# Fitting a minibinder to a GreA/GreB family elongation factor

We start with a 76-residue minibinder that lays two helices against a helical surface of a GreA/GreB family elongation factor from Glaciecola, possibly a single domain of that protein. Every structure and binding effect here is computed, and none is measured.

Target sequence: MQYKKNLIDHLILELEQAYQAALTEAKRAYSTSTDKANVAENKYDTLALEAAYLAEGQAKRAAQCLADLKATRTLEARDYSPGDAIAVGALIILEDEHEKSLSLFLAPVAGGLKFVVEERAIMVITPSSPLGRHLLGKFVDDEFEFTVGSRKKNYLISDIV

Starting binder: DDDEDEEDDEDEEEINERIAELMSVVIKGLPRAIRRYRRLRENGGPGDEDKLRKAIIVIRLYIMLLDLLERIEDRR

Here is the predicted structure of the unmutated complex.
Amino acid sequence: MQYKKNLIDHLILELEQAYQAALTEAKRAYSTSTDKANVAENKYDTLALEAAYLAEGQAKRAAQCLADLKATRTLEARDYSPGDAIAVGALIILEDEHEKSLSLFLAPVAGGLKFVVEERAIMVITPSSPLGRHLLGKFVDDEFEFTVGSRKKNYLISDIV
Amino acid sequence: DDDEDEEDDEDEEEINERIAELMSVVIKGLPRAIRRYRRLRENGGPGDEDKLRKAIIVIRLYIMLLDLLERIEDRR
């Protein structure tokens, strides 16, 4: 339980940092695009237009990060009992055919994000991702096949926390 | 629960929720305002200078609101 709370707190921190970075870049690119020297000197300047495109894209990213933060902040760390099916908020331990362990956190957002919490590497997946879809509703000791690129891998769900 | 600390916590949580709602509204509007500015710059011609200036003012207002809301959060 405490580990999952720390994991969720770290995910929130990552999203806060991503939001601030995107907003900062949007502000910088916007300032570049609207600088009086650029407007007055060079209405033909592709640099100012490129900065406007960058500013728009970074602002969209910031808006997405803030929405992701809202969804993540309402996420509750829940205890899993034997027999519980995988749902959003689960920390899932997979073992592949070579007995390598993979720790996945099923979150509503931030799919693909990777980080380390208390020396354990975590990858975030979402219910809408192909792997998340395979895992939803499954139980400890379930096995499944999953295609990564052109390769099929067999996974065992060894633990759900 | 007659504890003053409980009432203060509830008031602060309500204010933080209002700030978060405002942040969501403002941040969603910012890329739209920037897109309008970008389109005017990309496709504009003579006579669009007033529209371009107004678009810049709107973006500045969004950024000022975001800066204000962030300062209020930092005081927590």
């Amino acid at each position: 339980m405490q580990y999952k709370k720390n994991l969720i707190d770290h995910l929130i921190l990552e999203l806060e940092q991503a939001y601030q970075a995107a907003l900062t870049e949007a502000k910088r690119a916007y300032s570049t695009s609207t600088d009086k020297a650029n407007v007055a000197e060079n209405k033909y300047d592709t640099l100012a237009l490129e900065a406007a495109y960058l500013a728009e894209g970074q602002a969209k990213r910031a808006a997405q990060c803030l929405a992701d933060l809202k969804a993540t902040r309402t996420l509750e760390a829940r205890d899993y009992s034997p027999g519980d099916a995988i749902a959003v908020g689960a920390l899932i331990i997979l073992e592949d055919e070579h007995e390598k362990s993979l720790s996945l956190f099923l979150a509503p957002v931030a799919g693909g994000l990777k980080f380390v919490v208390e020396e354990r590497a975590i990858m975030v997946i979402t219910p809408s991702s192909p792997l998340g879809r395979h895992l939803l509703g499954k139980f400890v000791d379930d096995e499944f096949e999953f295609t990564v690129g052109s390769r099929k891998k067999n996974y065992l769900i060894s633990d759900i926390v | 629960d007659d504890d003053e600390d409980e009432e203060d916590d509830e008031d602060e949580e309500e204010i933080n929720e209002r700030i978060a709602e405002l942040m969501s509204v403002v941040i969603k509007g910012l890329p739209r305002a920037i897109r309008r500015y970008r389109r005017l710059r990309e496709n504009g011609g003579p006579g669009d200078e007033d529209k371009l200036r107004k678009a810049i003012i709107v973006i500045r207002l969004y950024i000022m609101l975001l800066d204000l809301l962030e300062r209020i959060e930092d005081r927590r």

On the binder's first helix, Ile27 nestles among target Tyr19, Ala62, Ala63 and Leu66, while Ile34 rests on target Ala55 and Glu56. Farther along, binder Tyr37 hydrogen-bonds to target Ser33, and binder Arg38 pairs with target Glu56. The second helix runs past target Thr34, Tyr30, Lys27 and Gln20.

All substitutions are in the binder. Each variant is built on, and compared with, the best design so far, which we call the current lead.

## 1. Lys28→Asn/Arg38→Ala/Glu70→Lys

This variant is predicted to bind far more weakly, and it has no reliable placement on the target. Alanine cannot reproduce Arg38's salt bridge to target Glu56, and lysine reverses the charge of Glu70, which hydrogen-bonds to target Tyr19 and Gln20. Either could matter more than losing Lys28, which only grazes the target.

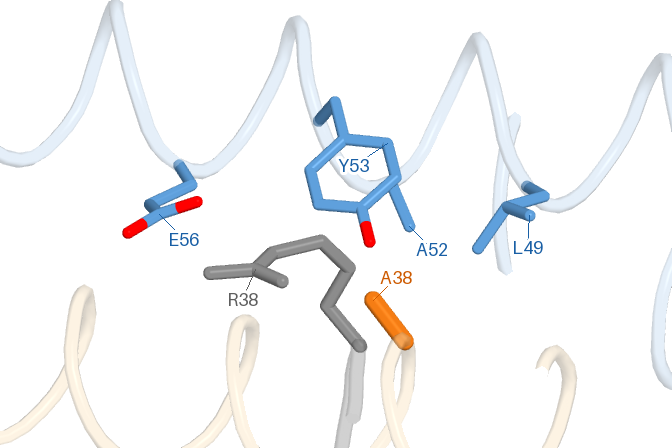
Arg38→Ala near target Tyr53 and Glu56, with the old side chain gray, the new one orange and target residues blue. Each close-up shows one of several predicted models, with close polar atoms joined by dashes; the text goes by what most predictions agree on, which may be fewer bonds.

## 2. Ile27→Ala/Tyr37→Glu

Predicted affinity decreases sharply. Of Ile27's partners, the small alanine keeps only target Ala63. Glu37 gives up the tyrosine's hydrogen bonds to target Ser33 and its packing on Thr34 and Ala52. The interface thins in two places, and we cannot divide the cost between them.

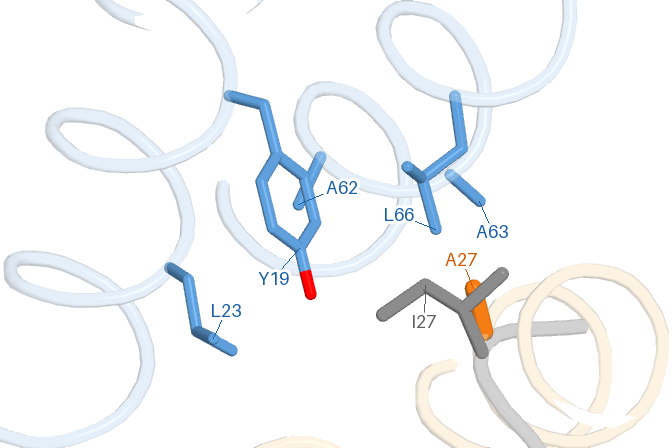
Ile27→Ala among target Tyr19, Ala62, Ala63 and Leu66.

## 3. Ala20→Leu/Ile27→Ala

Here we get a much poorer predicted binder, whose position on the target is uncertain. Ala20 has no steady contact to lose, so suspicion falls on shrinking Ile27 within its nonpolar patch, although that substitution is not tested alone.

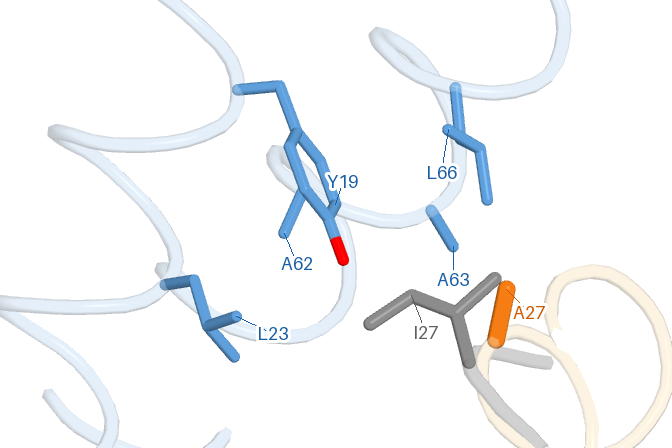
Ile27→Ala, overlaid on the earlier design's pose, near target Tyr19, Ala63 and Leu66.

## 4. Ile34→Tyr/Tyr37→Asn/Arg41→Val

The modelled interaction gets weaker. Tyr34 adds hydrogen bonds to the target backbone at Ala26 and Tyr30, and Val41 settles against target Ala48 and Leu49. But Asn37 only brushes the surface that tyrosine covers, and binder Met23 and Ile27 lose some packing. The gains apparently fall short of the losses.

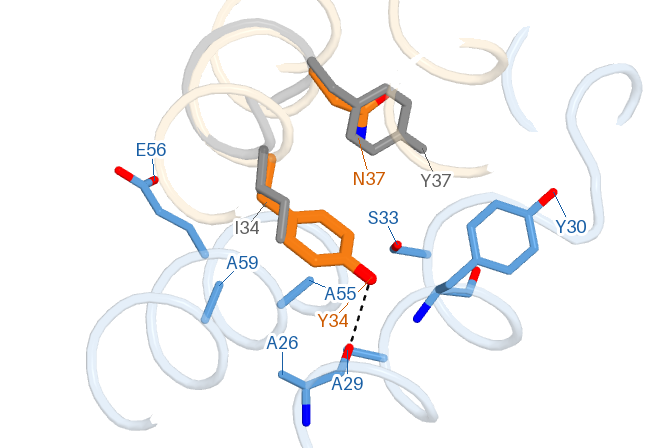
Ile34→Tyr and Tyr37→Asn near target Ala26, Tyr30, Ser33 and Glu56.

## 5. Ile56→Val/Ile63→Tyr/Glu70→Asn

Predicted binding is much weaker, with no dependable model of the complex. All three positions lie on the second helix: in the current lead, Ile56 meets target Thr34, Ile63 meets target Lys27 and Tyr30, and Glu70 reaches target Tyr19 and Gln20. Shortening both outer side chains while enlarging the middle one may spoil the fit.

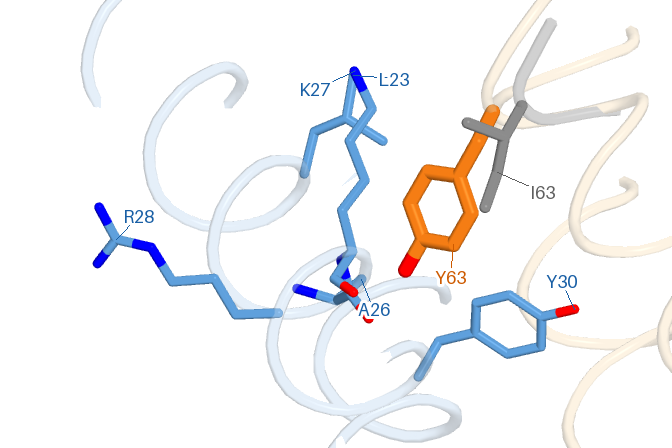
Ile63→Tyr, overlaid on the earlier design's pose, beside target Lys27 and Tyr30.

## 6. Ile27→Leu/Ile34→Lys

This pair is predicted to bind far more weakly and finds no convincing position. Leucine keeps Ile27's nonpolar character but branches differently. Lysine puts a charge where Ile34 packs on target Ala55 and Glu56, and the cost of burying it could outweigh any attraction to the glutamate.

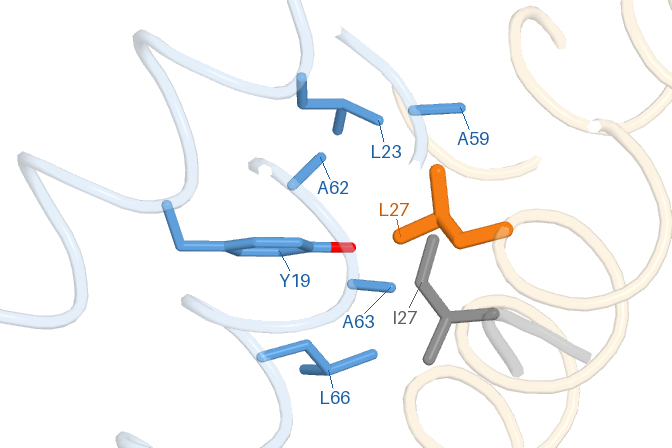
Ile27→Leu near target Tyr19, Ala62, Ala63 and Leu66.

## 7. Ile27→Val/Ile34→Val/Arg35→Gln

Predicted affinity decreases greatly, and the binding geometry is unresolved. Each valine removes a carbon from an isoleucine that packs on the target. Glutamine should relieve the repulsion between binder Arg35 and target Lys60, but any such benefit is not enough.

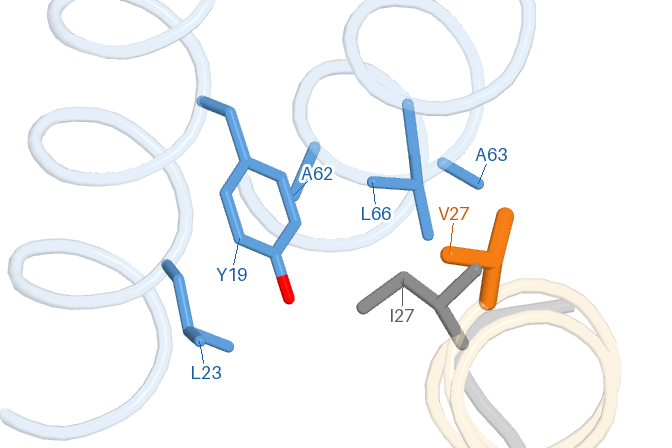
Ile27→Val, overlaid on the earlier design's pose, near target Tyr19, Ala62 and Leu66.

## 8. Arg41→Glu/Ile56→Phe

The result is a far poorer predicted binder that cannot be placed with confidence. Arg41 touches the target only lightly, so its contacts explain little, though glutamate brings negative charge toward a region containing target Asp45. Phenylalanine may also be too bulky where Ile56 meets target Thr34.

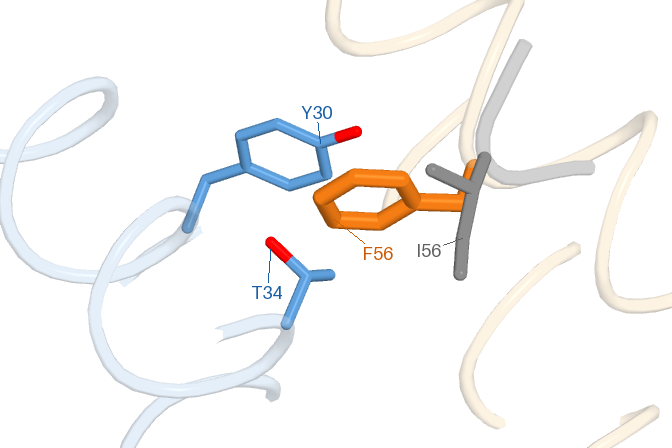
Ile56→Phe, overlaid on the earlier design's pose, beside target Tyr30 and Thr34.

## 9. Arg38→Thr/Arg41→Asn/Glu42→Arg

The modelled interaction gets much weaker, and no trustworthy arrangement emerges. Threonine cannot supply Arg38's salt bridge to target Glu56, while Arg42 replaces a glutamate that hydrogen-bonds to target Tyr53. Disturbing these neighboring interactions together plausibly loosens this end of the helix.

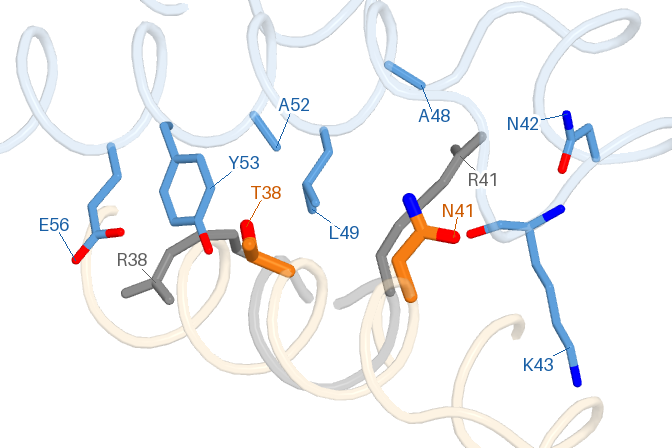
Arg38→Thr and Arg41→Asn near target Leu49, Ala52, Tyr53 and Glu56.

## 10. Ser24→Glu/Gly29→Asp/Pro31→Ala

This variant is predicted to bind more tightly and becomes the current lead, carrying all three substitutions forward. Where Ser24 only skims target Leu66, Glu24 forms a salt bridge with target Lys70. Ala31 keeps the proline's packing on target Ala59 and Lys60, and Asp29 makes no steady contact. Binder Arg41 also gains contacts with target Lys43, while binder Leu30 leaves target Ala59. Replacing glycine and proline may steady the helix, but we cannot separate that from the new charge pair.

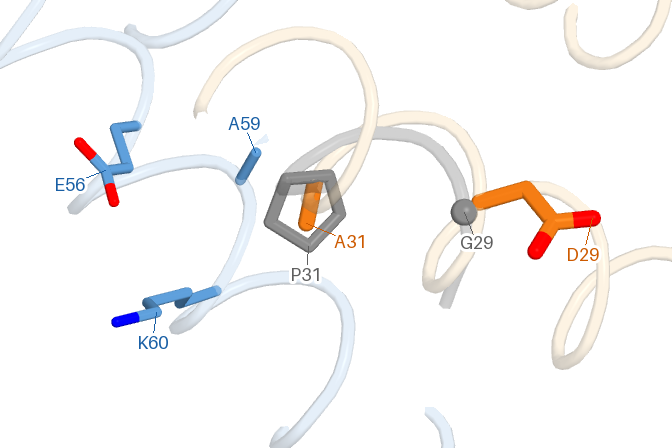
Pro31→Ala and Gly29→Asp near target Glu56, Ala59 and Lys60.

## 11. Glu70→Met/Glu73→Phe

Predicted binding is far weaker. Met70 packs on target Tyr19 but loses the glutamate's hydrogen bonds to that residue and to target Gln20. Phe73 leans on target Arg73, and elsewhere binder Arg38 loses a hydrogen bond to target Tyr53. Nonpolar packing seems a poor exchange for polar contacts at this edge.

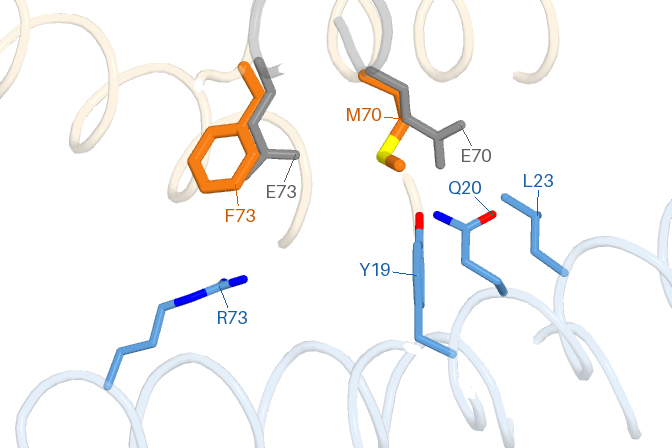
Glu70→Met and Glu73→Phe near target Tyr19, Gln20 and Arg73.

## 12. Glu24→Gln/Arg38→Tyr/Leu66→Gln

Predicted affinity decreases steeply, leaving the binder without a well-defined position. Neutral side chains cannot maintain the salt bridges from Glu24 to target Lys70 and from Arg38 to target Glu56. Those losses are likelier causes than replacing binder Leu66, which makes only marginal contact.

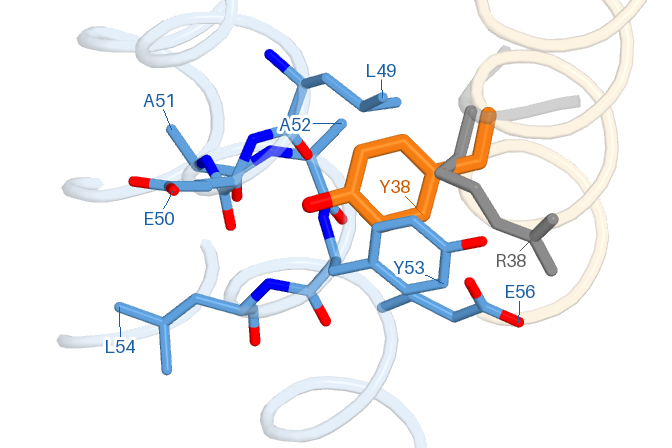
Arg38→Tyr, overlaid on the earlier design's pose, near target Leu49, Tyr53 and Glu56.

## 13. Ile56→Met/Glu70→Gln

The modelled interaction gets stronger, and both substitutions pass into the current lead. Met56 still packs on target Thr34, though the backbone hydrogen bond from this position to target Tyr30 disappears. Gln70 keeps the hydrogen bond to target Gln20 but not the one to Tyr19. Target Tyr30 now packs against binder Tyr37 instead of Ile63. These shifts do not clearly explain the gain.

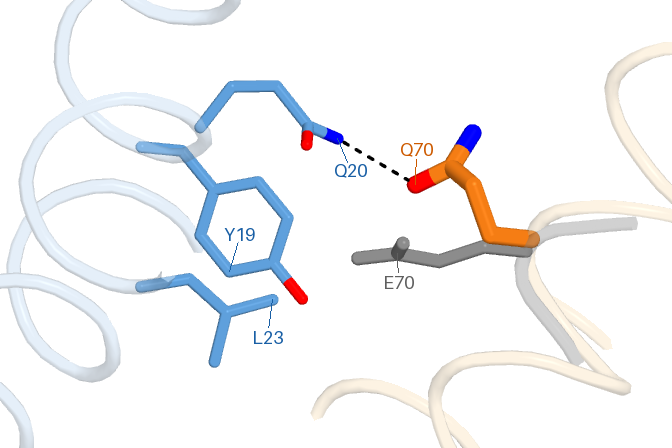
Glu70→Gln beside target Tyr19, Gln20 and Leu23.

## 14. Asn16→Ile/Ala20→Leu/Ile63→Phe

Predicted binding is about the same, so the current lead stays. Ile63 touches only target Lys27, whereas Phe63 also covers target Leu23, Ala26 and Tyr30. Leu20 reaches target Arg73, and Ile16 makes no steady contact. There is evidently room for the ring, but the added packing brings no net benefit.

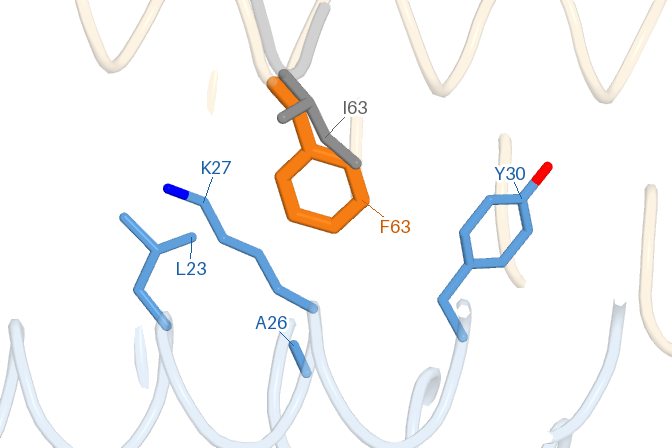
Ile63→Phe against target Leu23, Ala26, Lys27 and Tyr30.

## 15. Tyr37→Gln/Arg41→Lys

This is a much poorer predicted binder. Gln37 hydrogen-bonds to target Tyr30 but abandons the tyrosine's contacts with target Ser33, Thr34 and Ala52. In the current lead, Arg41 forms a salt bridge with target Asp45; Lys41 instead hydrogen-bonds to the backbone of target Ser33. Keeping the positive charge does not keep the partner, and either substitution could be costly.

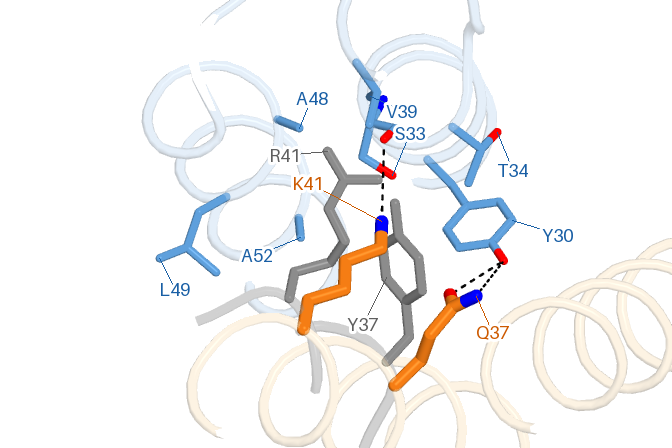
Tyr37→Gln and Arg41→Lys near target Tyr30, Ser33, Thr34 and Ala52.

## 16. Ile27→Ala/Tyr37→Glu/Ile63→Phe

Predicted affinity is essentially unchanged, and the current lead is retained. Ala27 again keeps only target Ala63, and Glu37 trades the tyrosine's wider contacts for packing and a hydrogen bond at target Tyr30. Phe63 spreads across target Leu23, Ala26, Lys27 and Tyr30, while binder Met23, Glu24 and Leu30 gain packing, though Glu24 loses its salt bridge.

Recall that Ile27→Ala/Tyr37→Glu has a large predicted cost in variant 2. The phenylalanine may compensate here, but the underlying design also differs, so we cannot credit it alone.

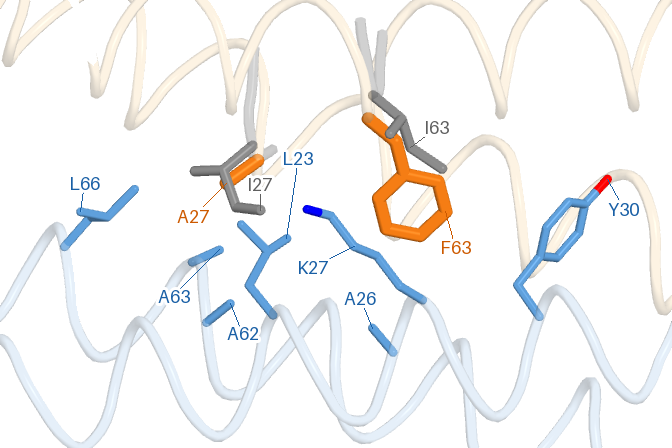
Ile27→Ala and Ile63→Phe near target Leu23, Tyr30, Ala63 and Leu66.

## What this target wants from a binder

The best design is variant 13, which carries Ser24→Glu/Gly29→Asp/Pro31→Ala/Ile56→Met/Glu70→Gln. It has a confidently modelled interface and is predicted to bind more tightly than the starting design.

Final binder: DDDEDEEDDEDEEEINERIAELMEVVIKDLARAIRRYRRLRENGGPGDEDKLRKAMIVIRLYIMLLDLLQRIEDRR

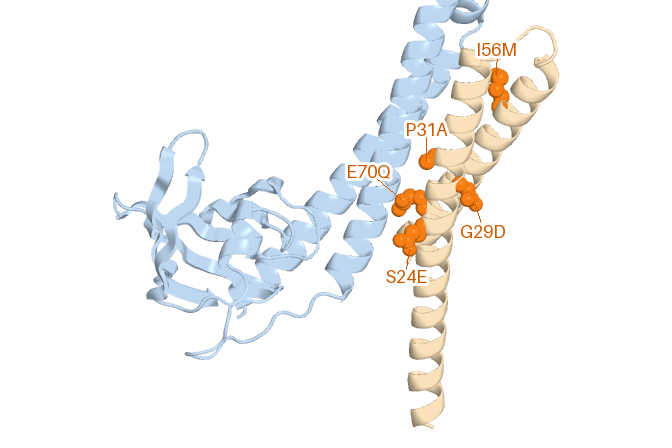
The whole final complex, with the target pale blue, the binder pale orange and side chains that differ from the start as orange spheres.

Substitutions always come in groups here, so preferences at single positions are inferences. On the binder's first helix, the predictions favor isoleucine at 27 and 34 for nonpolar packing, and tyrosine at 37 to combine packing with hydrogen bonds to target Ser33. Around these they favor complementary partners: binder Glu24, Arg38, Arg41 and Glu42 facing target Lys70, Glu56, Asp45 and Tyr53, respectively. Alanine at binder position 31 preserves packing and suits a helix.

On the second helix, they favor methionine at 56 against target Thr34, isoleucine or phenylalanine at 63 against target Lys27, and glutamine at 70 to hydrogen-bond with target Gln20. Binder Ile59 and Asp67, never varied, complete the contact with target Tyr30 and Lys27.

The predictions argue against removing binder Arg38, making position 70 nonpolar or positive, and shrinking Ile27 or Tyr37 without compensating packing elsewhere.